# Design review: a nanobody against a PqqD family protein

The target is a PqqD family protein from unclassified Euryarchaeota.

Target sequence: MENEIIPIRVEIEWRHLESGNVIIFQKKKLSRIEEKIANILNAPKKVKRELDEMNSKLWLLMDGSNTLLEIVNEMENTFTEQIIPANERVVKSIGNFVNLGLVRIVKSGIVPDRDIKSIE

Starting nanobody, numbered sequentially rather than by an antibody scheme: QVQLVESGGGLVQPRGSLRLSCAASGFTLSRYKVSWYRQAPGKEREMVSTISVGGEFTNYSDSVKGRFTISRDNAKNTVYLHMNSLKPEDTAVYYCNARYLYYDPWGQGTQVTVSS

Structure prediction before any mutation:
């Protein structure tokens, strides 16, 4: 219990398509010079990332209500042979999301202070 | 305070129906995964049904699949368990649980008794 890990997607614009896939709209990491150039060129400051079927399910599961273990179990139940070995494949995918700045890790006893309870 | 309250339990004849409610007070249920559990006398607590935060994923134990339906009404801050085709084996105290990060409140339970 004390070492439970909860991967949670950051608050970012995304859409769940009727196809079942997820599209994420991520702000580009631009330097001050690159940002000025993008403004001059009227270039987009967001990247569209359409996720495949497996990563879309993974994204949806990372809603703050599931531990890493629960996520791995659900992915294995859904995709069976396609995701073997499930633990390694899921952890790698979550790691990629973390590296992209799309997911954060909440560890034992640490609770983010915004919107967690929505208590008034 | 933060509270989950179950209601809707009672005595019902076999093949009857009941609707259980799990209402949250002191917090907003819409961010929480909600699960129903039950515990019969002398048995361990077992999962009955779960509904995801967005409502897009539902799960049922094999013993209730096809007979029970879980749903959520975020406007009423409530999750329901519709129980149909009830059997004496469904007799138990039914609990709801909500989960978001390390917050996992439980209700006090509501008794469901299916007479033989």
């Amino acid at each position: 219990m004390e070492n439970e890990i909860i991967p949670i997607r950051v608050e970012i614009e995304w859409r769940h398509l009727e196809s079942g896939n997820v599209i994420i709209f991520q702000k580009k990491k631009l330097s001050r010079i690159e940002e000025k150039i993008a403004n001059i060129l009227n270039a987009p400051k967001k990247v569209k990332r359409e996720l495949d079927e497996m990563n879309s399910k993974l994204w949806l599961l990372m809603d703050g209500s599931n531990t890493l273990l629960e996520i791995v179990n659900e992915m294995e139940n859904t995709f069976t042979e396609q995701i073997i070995p499930a633990n390694e494949r899921v952890v790698k995918s979550i790691g990629n999301f973390v590296n992209l700045g799309l997911v954060r890790i909440v560890k034992s006893g640490i609770v983010p202070d915004r919107d967690i309870k929505s208590i008034e | 305070q933060v509270q989950l309250v179950e209601s809707g339990g009672g005595l019902v004849q076999p093949r009857g129906s009941l609707r259980l409610s799990c209402a949250a007070s002191g917090f907003t249920l819409s961010r929480y995964k909600v699960s129903w559990y039950r515990q019969a006398p002398g048995k361990e607590r077992e999962m009955v049904s779960t509904i995801s935060v967005g409502g897009e994923f539902t799960n049922y134990s094999d013993s209730v699949k096809g007979r029970f339906t879980i749903s959520r009404d975020n406007a009423k801050n409530t999750v329901y368990l519709h129980m149909n085709s009830l059997k004496p084996e469904d007799t138990a105290v039914y609990y709801c649980n909500a989960r978001y990060l390390y917050y996992d409140p439980w209700g006090q339970g509501t008794q469901v008794t299916v007479s033989s």

Every complex here is a computed model, and every binding outcome is a prediction drawn from it, not a measurement.

## 1. F27Y and Y100I

The F27Y, Y100I mutant is predicted to bind far worse than the starting design, which remains the incumbent. Originally, F27 in CDR1 rests on target I119, and Y100 in CDR3 lies against target I8 and G64. The mutant cannot be placed reliably, and either the added hydroxyl at 27 or the lost ring at 100 could be responsible.

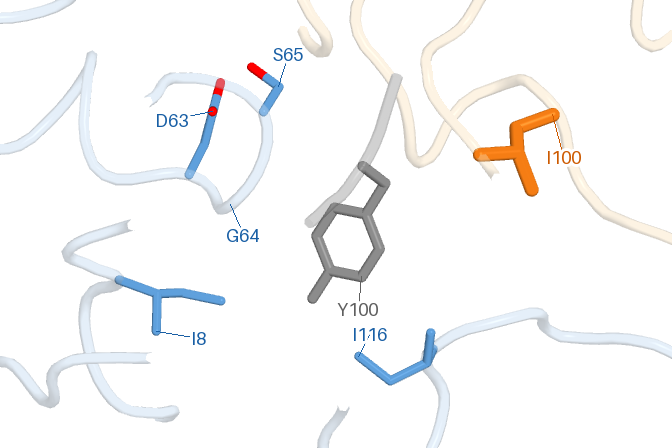
Y100I overlaid on the incumbent's pose, with the old side chain gray, the new one orange, and target residues including I8 and G64 blue. These views use one predicted model apiece and draw its polar contacts as dashes; the description keeps to bonds found in a majority of the models.

## 2. Y100I and Y103I

Given Y100I and Y103I, predicted binding drops sharply. These CDR3 tyrosines cover target I8 and G64, and target I116, respectively, and without them no dependable pose emerges. Isoleucine is hydrophobic but lacks a broad, flat face. Suspicion falls on the recurring Y100I, although neither mutant isolates it.

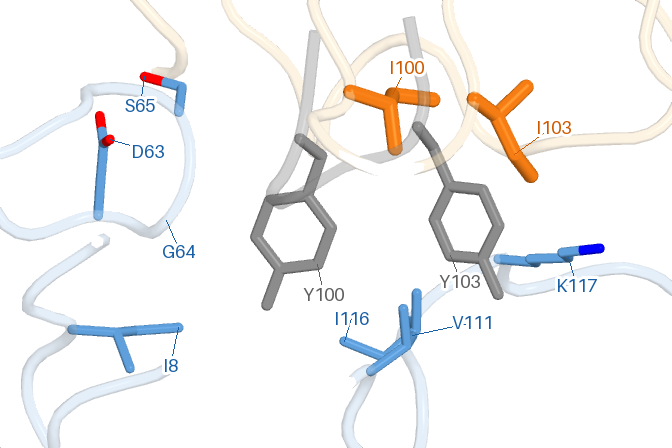
Y100I and Y103I overlaid on the incumbent's pose, near target I8, G64 and I116.

## 3. F57W and Y103R

F57W with Y103R makes modelled binding weaker. In CDR2, binder F57 lies against K57 and L60 of a target helix, whereas the bulkier tryptophan meets target L61 instead. Arginine at 103 gives up the tyrosine's contact with target I116 and finds no stable partner. Either change in packing could explain the loss.

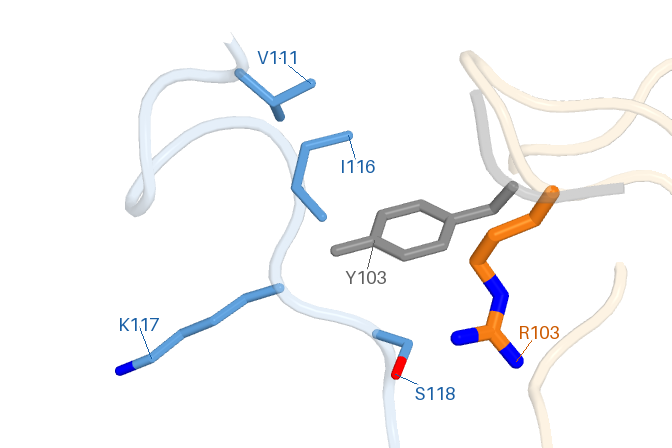
Y103R with target V111, I116, K117 and S118.

## 4. R31D and Y103L

Once R31D and Y103L are made, the binder is expected to grip far more loosely than the incumbent, and its placement becomes uncertain. R31 in CDR1 forms a salt bridge with target E11, which aspartate would tend to repel. Leucine also removes the ring that meets target I116, so charge reversal cannot take the blame alone.

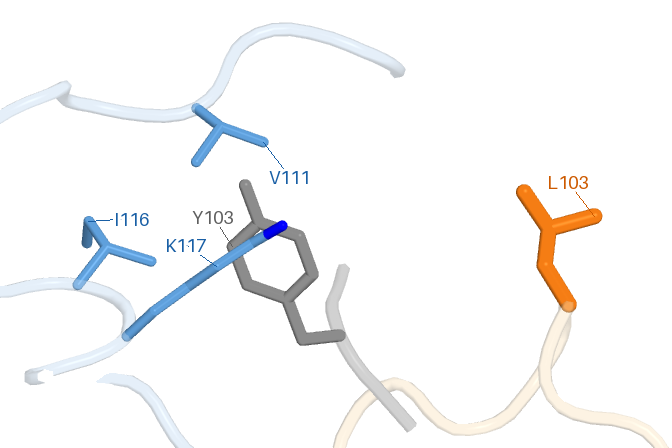
Y103L overlaid on the incumbent's pose, near target V111, I116 and K117.

## 5. L101G

Against the incumbent, L101G comes out far worse in predicted binding. This CDR3 leucine contacts target I6, G64 and V106, while its backbone hydrogen-bonds to that of G64. The mutant has no trustworthy pose. Glycine could still make the bond in principle, but it removes the hydrophobic side chain and probably loosens the loop.

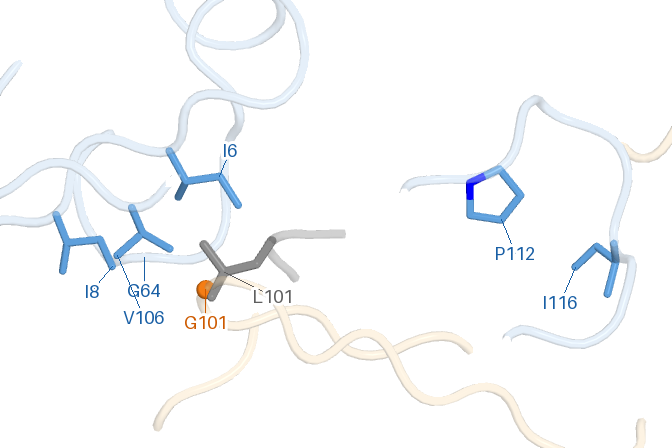
L101G with target I6, I8, G64 and V106.

## 6. Y32F

In terms of predicted binding, Y32F is an improvement, and this mutant becomes the incumbent. The CDR1 tyrosine only grazes target I116, whereas phenylalanine settles against both I116 and I119. Removing the hydroxyl plausibly suits these nonpolar partners. Binder V2, F27 and R31 also gain contacts with target K117, I116 and I119, respectively.

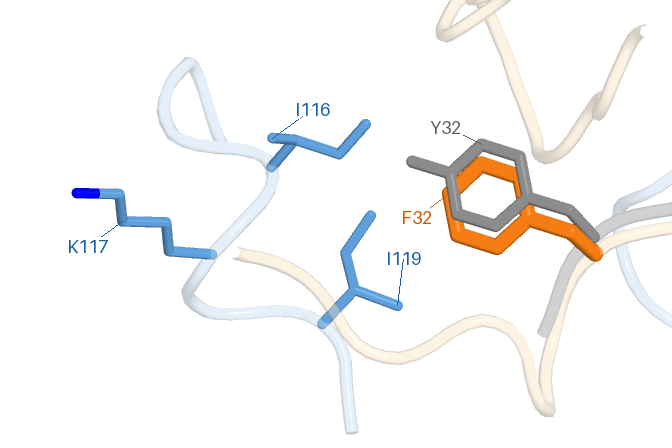
Y32F with target I116, K117 and I119.

## 7. V53A

The V53A mutant is predicted to bind better and is carried forward. Valine in CDR2 presses against target loop residue D63, which alanine scarcely reaches. A smaller side chain may relieve crowding or leave the carboxylate better exposed to water, but no new contact explains the gain.

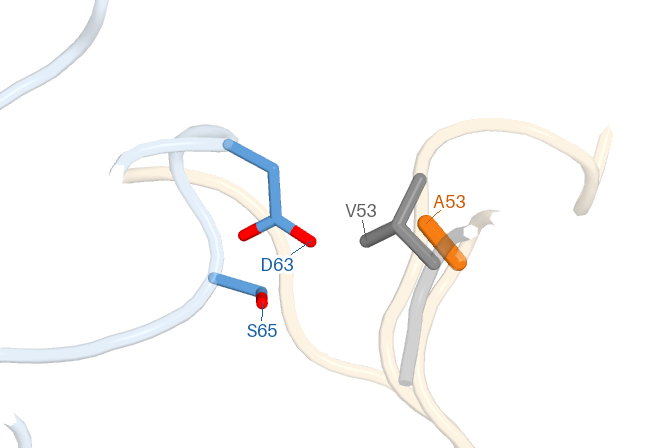
V53A with target D63 and S65.

## 8. F32A

With F32A, computed binding drops. Alanine keeps neither of the ring's contacts with target I116 and I119, and the binder shifts. Framework V2 comes away from target I116 and K117, and binder R31 from target I119. The ring therefore seems both to cover this patch and to position its neighbours.

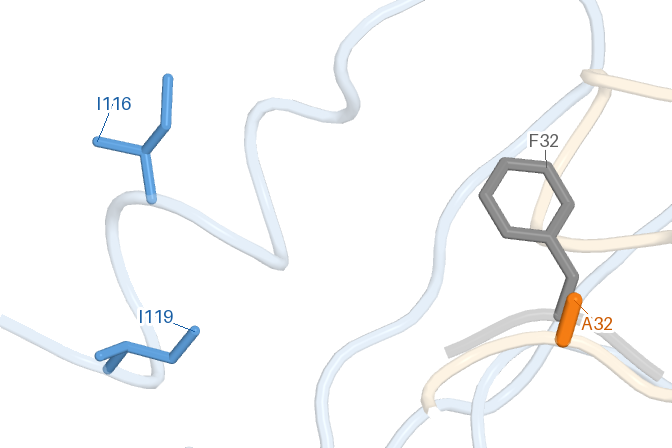
F32A with target I116 and I119.

## 9. F57D

F57D makes predicted binding much weaker. The incumbent's phenylalanine spans target K57, L60 and L61, while the mutant yields no convincing complex. Although aspartate might pair with the lysine, a short, charged side chain is presumably a poor match for the leucines beside it.

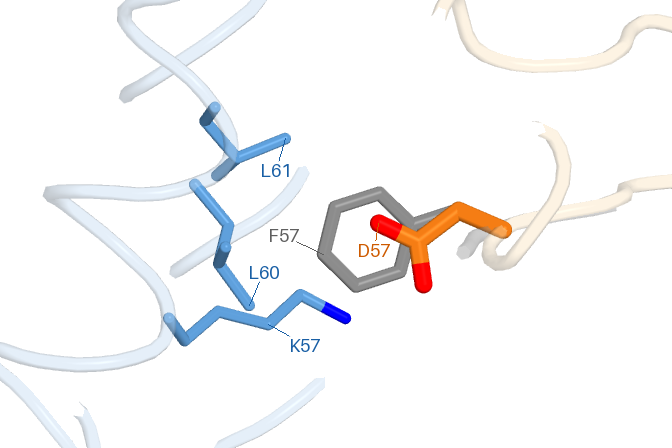
F57D overlaid on the incumbent's pose, near target K57, L60 and L61.

## 10. Y100R and Y102W

Once Y100R and Y102W are made, the binder is expected to hold the target far more loosely. Arginine at 100 keeps target I119 but leaves I8 and G64, hydrogen-bonding instead to the backbones of target D63 and E120. At 102, also in CDR3, tyrosine's contacts with target I110, V111 and P112 give way to tryptophan's with V106, K107 and S108, including a hydrogen bond to the S108 backbone.

Binder V2, R31 and L101 also lose packing against target K117, I119 and G64, respectively. The new hydrogen bonds apparently do not repay these losses, though the two mutations cannot be judged separately.

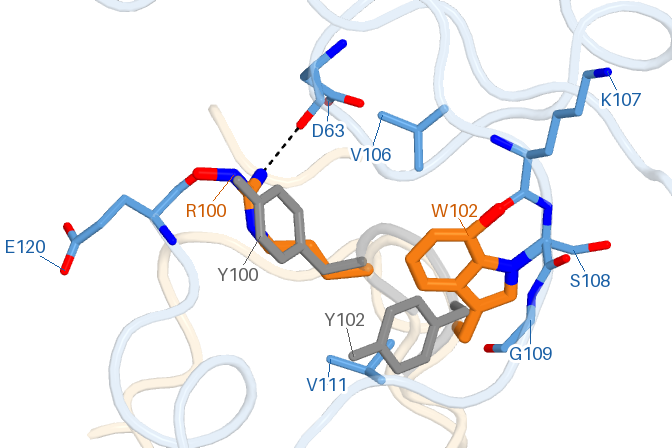
Y100R and Y102W with target D63, V106, K107, S108 and E120.

## 11. S30R and Y102F

Compared with the incumbent, S30R with Y102F comes out ahead in predicted binding, and both are kept. In CDR1, serine only brushes target E120, while the longer arginine hydrogen-bonds to its backbone. Phenylalanine at 102 trades target I110, V111 and P112 for I6, V106, K107 and S108, a surface formed mostly by strands. This pair alone cannot show which change helps.

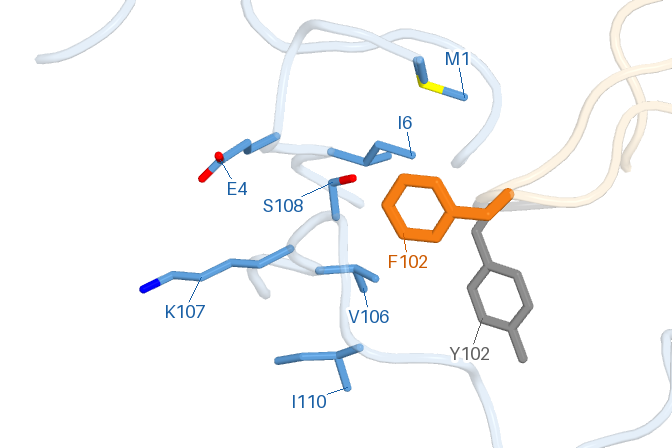
Y102F with target I6, V106, K107 and S108.

## 12. R99T

For modelled binding, R99T is a large step backward. This CDR3 arginine forms a salt bridge with E70 on a target helix, while the short, neutral threonine makes no lasting contact. The binder moves, and its E56 leaves target L60, suggesting that the arginine helps orient the wider interface.

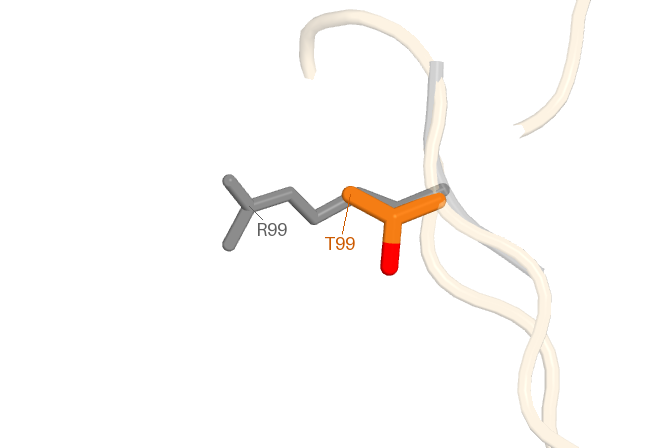
R99T with the incumbent overlaid on the mutant's pose and no target residue near enough to draw.

## 13. K33R

The K33R mutant is predicted to bind about equally well, so the incumbent stays. Both CDR1 side chains hydrogen-bond to target N66 and the backbone of target S65. Arginine adds a salt bridge to target E70, but binder R99 loses its own, so the exchange may cancel out. A new contact between binder F102 and target E4 brings no evident net gain.

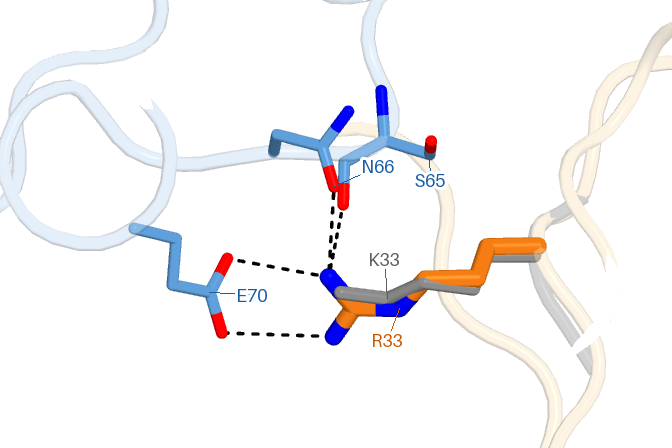
K33R with target S65, N66 and E70.

## 14. G26N

Given G26N, predicted binding stays level, and the mutation is not adopted. Glycine and asparagine alike make only glancing contact with target K117. This CDR1 position appears too peripheral for the added amide to find a useful partner.

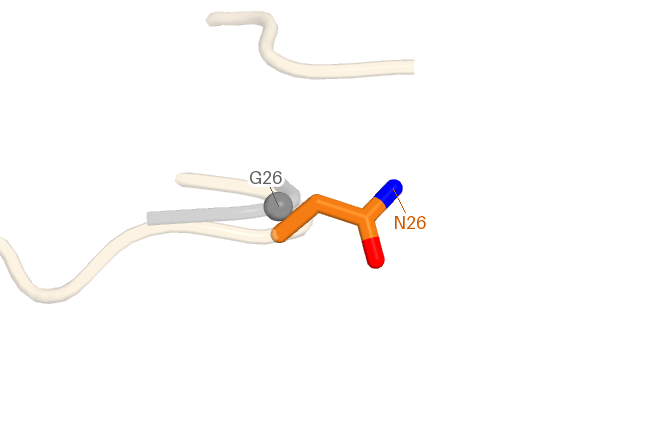
G26N, with no target residue close enough to show.

## 15. F32L and Y100T

F32L with Y100T makes computed binding far weaker. The incumbent's F32 covers target I116 and I119, and its Y100 now spans target I8, G64 and I119. The mutant has no reliable placement. Losing both rings probably strips packing from around I119, but their individual shares are unresolved here.

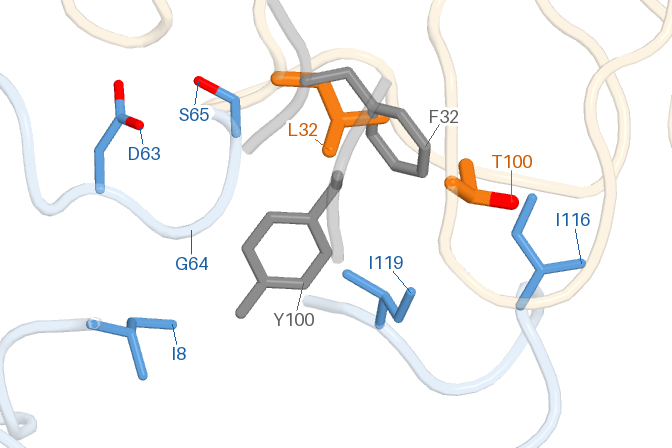
Y100T and F32L overlaid on the incumbent's pose, near target I8, G64, I116 and I119.

## 16. F102Y

Once F102Y is made, the binder is expected to grip about as tightly as the incumbent, which keeps F102. The restored tyrosine touches target S108 and V111, where phenylalanine meets I6, V106, K107 and S108. Either ring seems adequate. Because this reversion retains R30, it points to S30R as the likelier source of the gain in mutant 11.

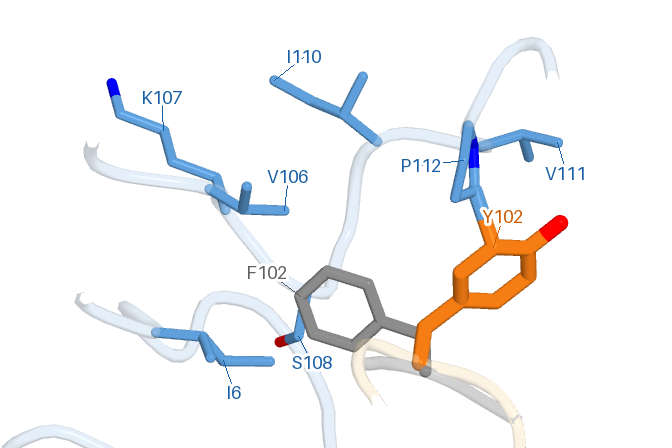
F102Y with target I6, V106, K107, S108 and V111.

## 17. L101H

Set against the incumbent, L101H fares far worse in predicted binding. Leucine sits against target V106 and shares a backbone hydrogen bond with target G64, whereas the histidine mutant cannot be positioned with confidence. Together with L101G, this suggests that the site needs nonpolar bulk of suitable shape, which a polar ring does not supply.

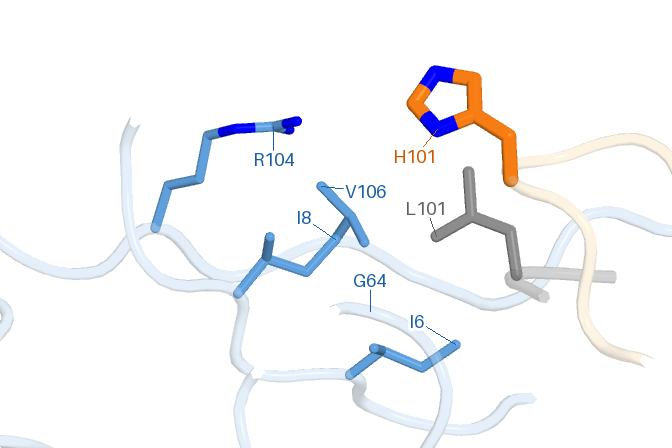
L101H with target I6, I8, G64, R104 and V106.

## 18. Y100T

In terms of predicted binding, Y100T is a major setback. Tyrosine reaches target I8, G64 and I119, a span probably beyond threonine, and the mutant settles into no credible pose. This mutation alone could account for mutant 15, leaving the effect of F32L unknown.

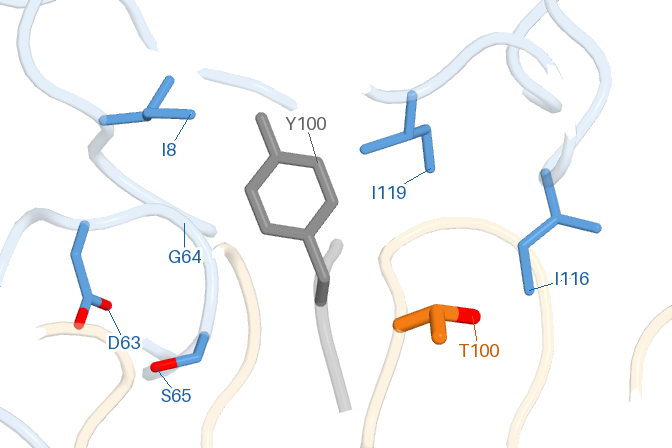
Y100T overlaid on the incumbent's pose, near target I8, G64 and I119.

## The final design and what the target wants

The best design is mutant 11, carrying S30R, Y32F, V53A and Y102F. It is predicted to bind far better than the start, with moderate confidence in its modelled interface.

Final sequence: QVQLVESGGGLVQPRGSLRLSCAASGFTLRRFKVSWYRQAPGKEREMVSTISAGGEFTNYSDSVKGRFTISRDNAKNTVYLHMNSLKPEDTAVYYCNARYLFYDPWGQGTQVTVSS

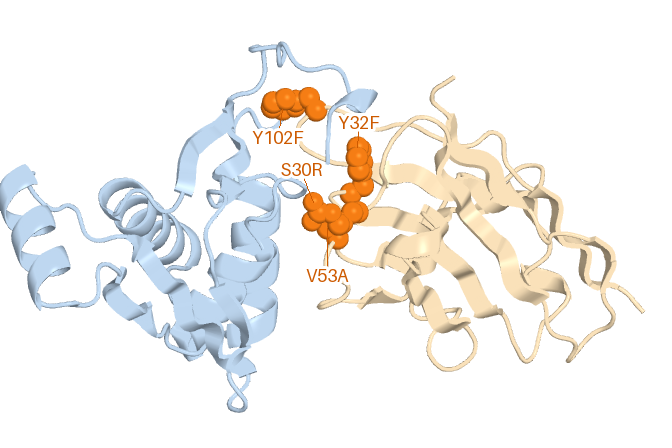
The final complex, with the target pale blue, the binder pale orange, and side chains that differ from the start as orange spheres.

The predictions favor a hydrophobic CDR3 centre: Y100 across target I8, G64 and I119, and L101 against target V106, with its backbone bonded to G64. They also favor phenylalanine at binder 32, over target I116 and I119, and at binder 57, against target K57, L60 and L61. Binder 102 accepts phenylalanine or tyrosine. Keeping Y103 on target I116 and I119 is prudent, although it is only ever replaced alongside another mutation.

Around this packing, the models favor basic binder residues: R99 facing target E70, lysine or arginine at 33 beside target S65 and N66, and probably R30 reaching the backbone of target E120. Support for binder R31 opposite target E11 is less direct. Alanine is preferred to valine at binder 53, beside target D63.

The predictions argue against shrinking the rings at binder 32 and 100 to small residues, putting polar side chains at 57 or 101, opening a gap with glycine at 101, or giving up the arginine at 99.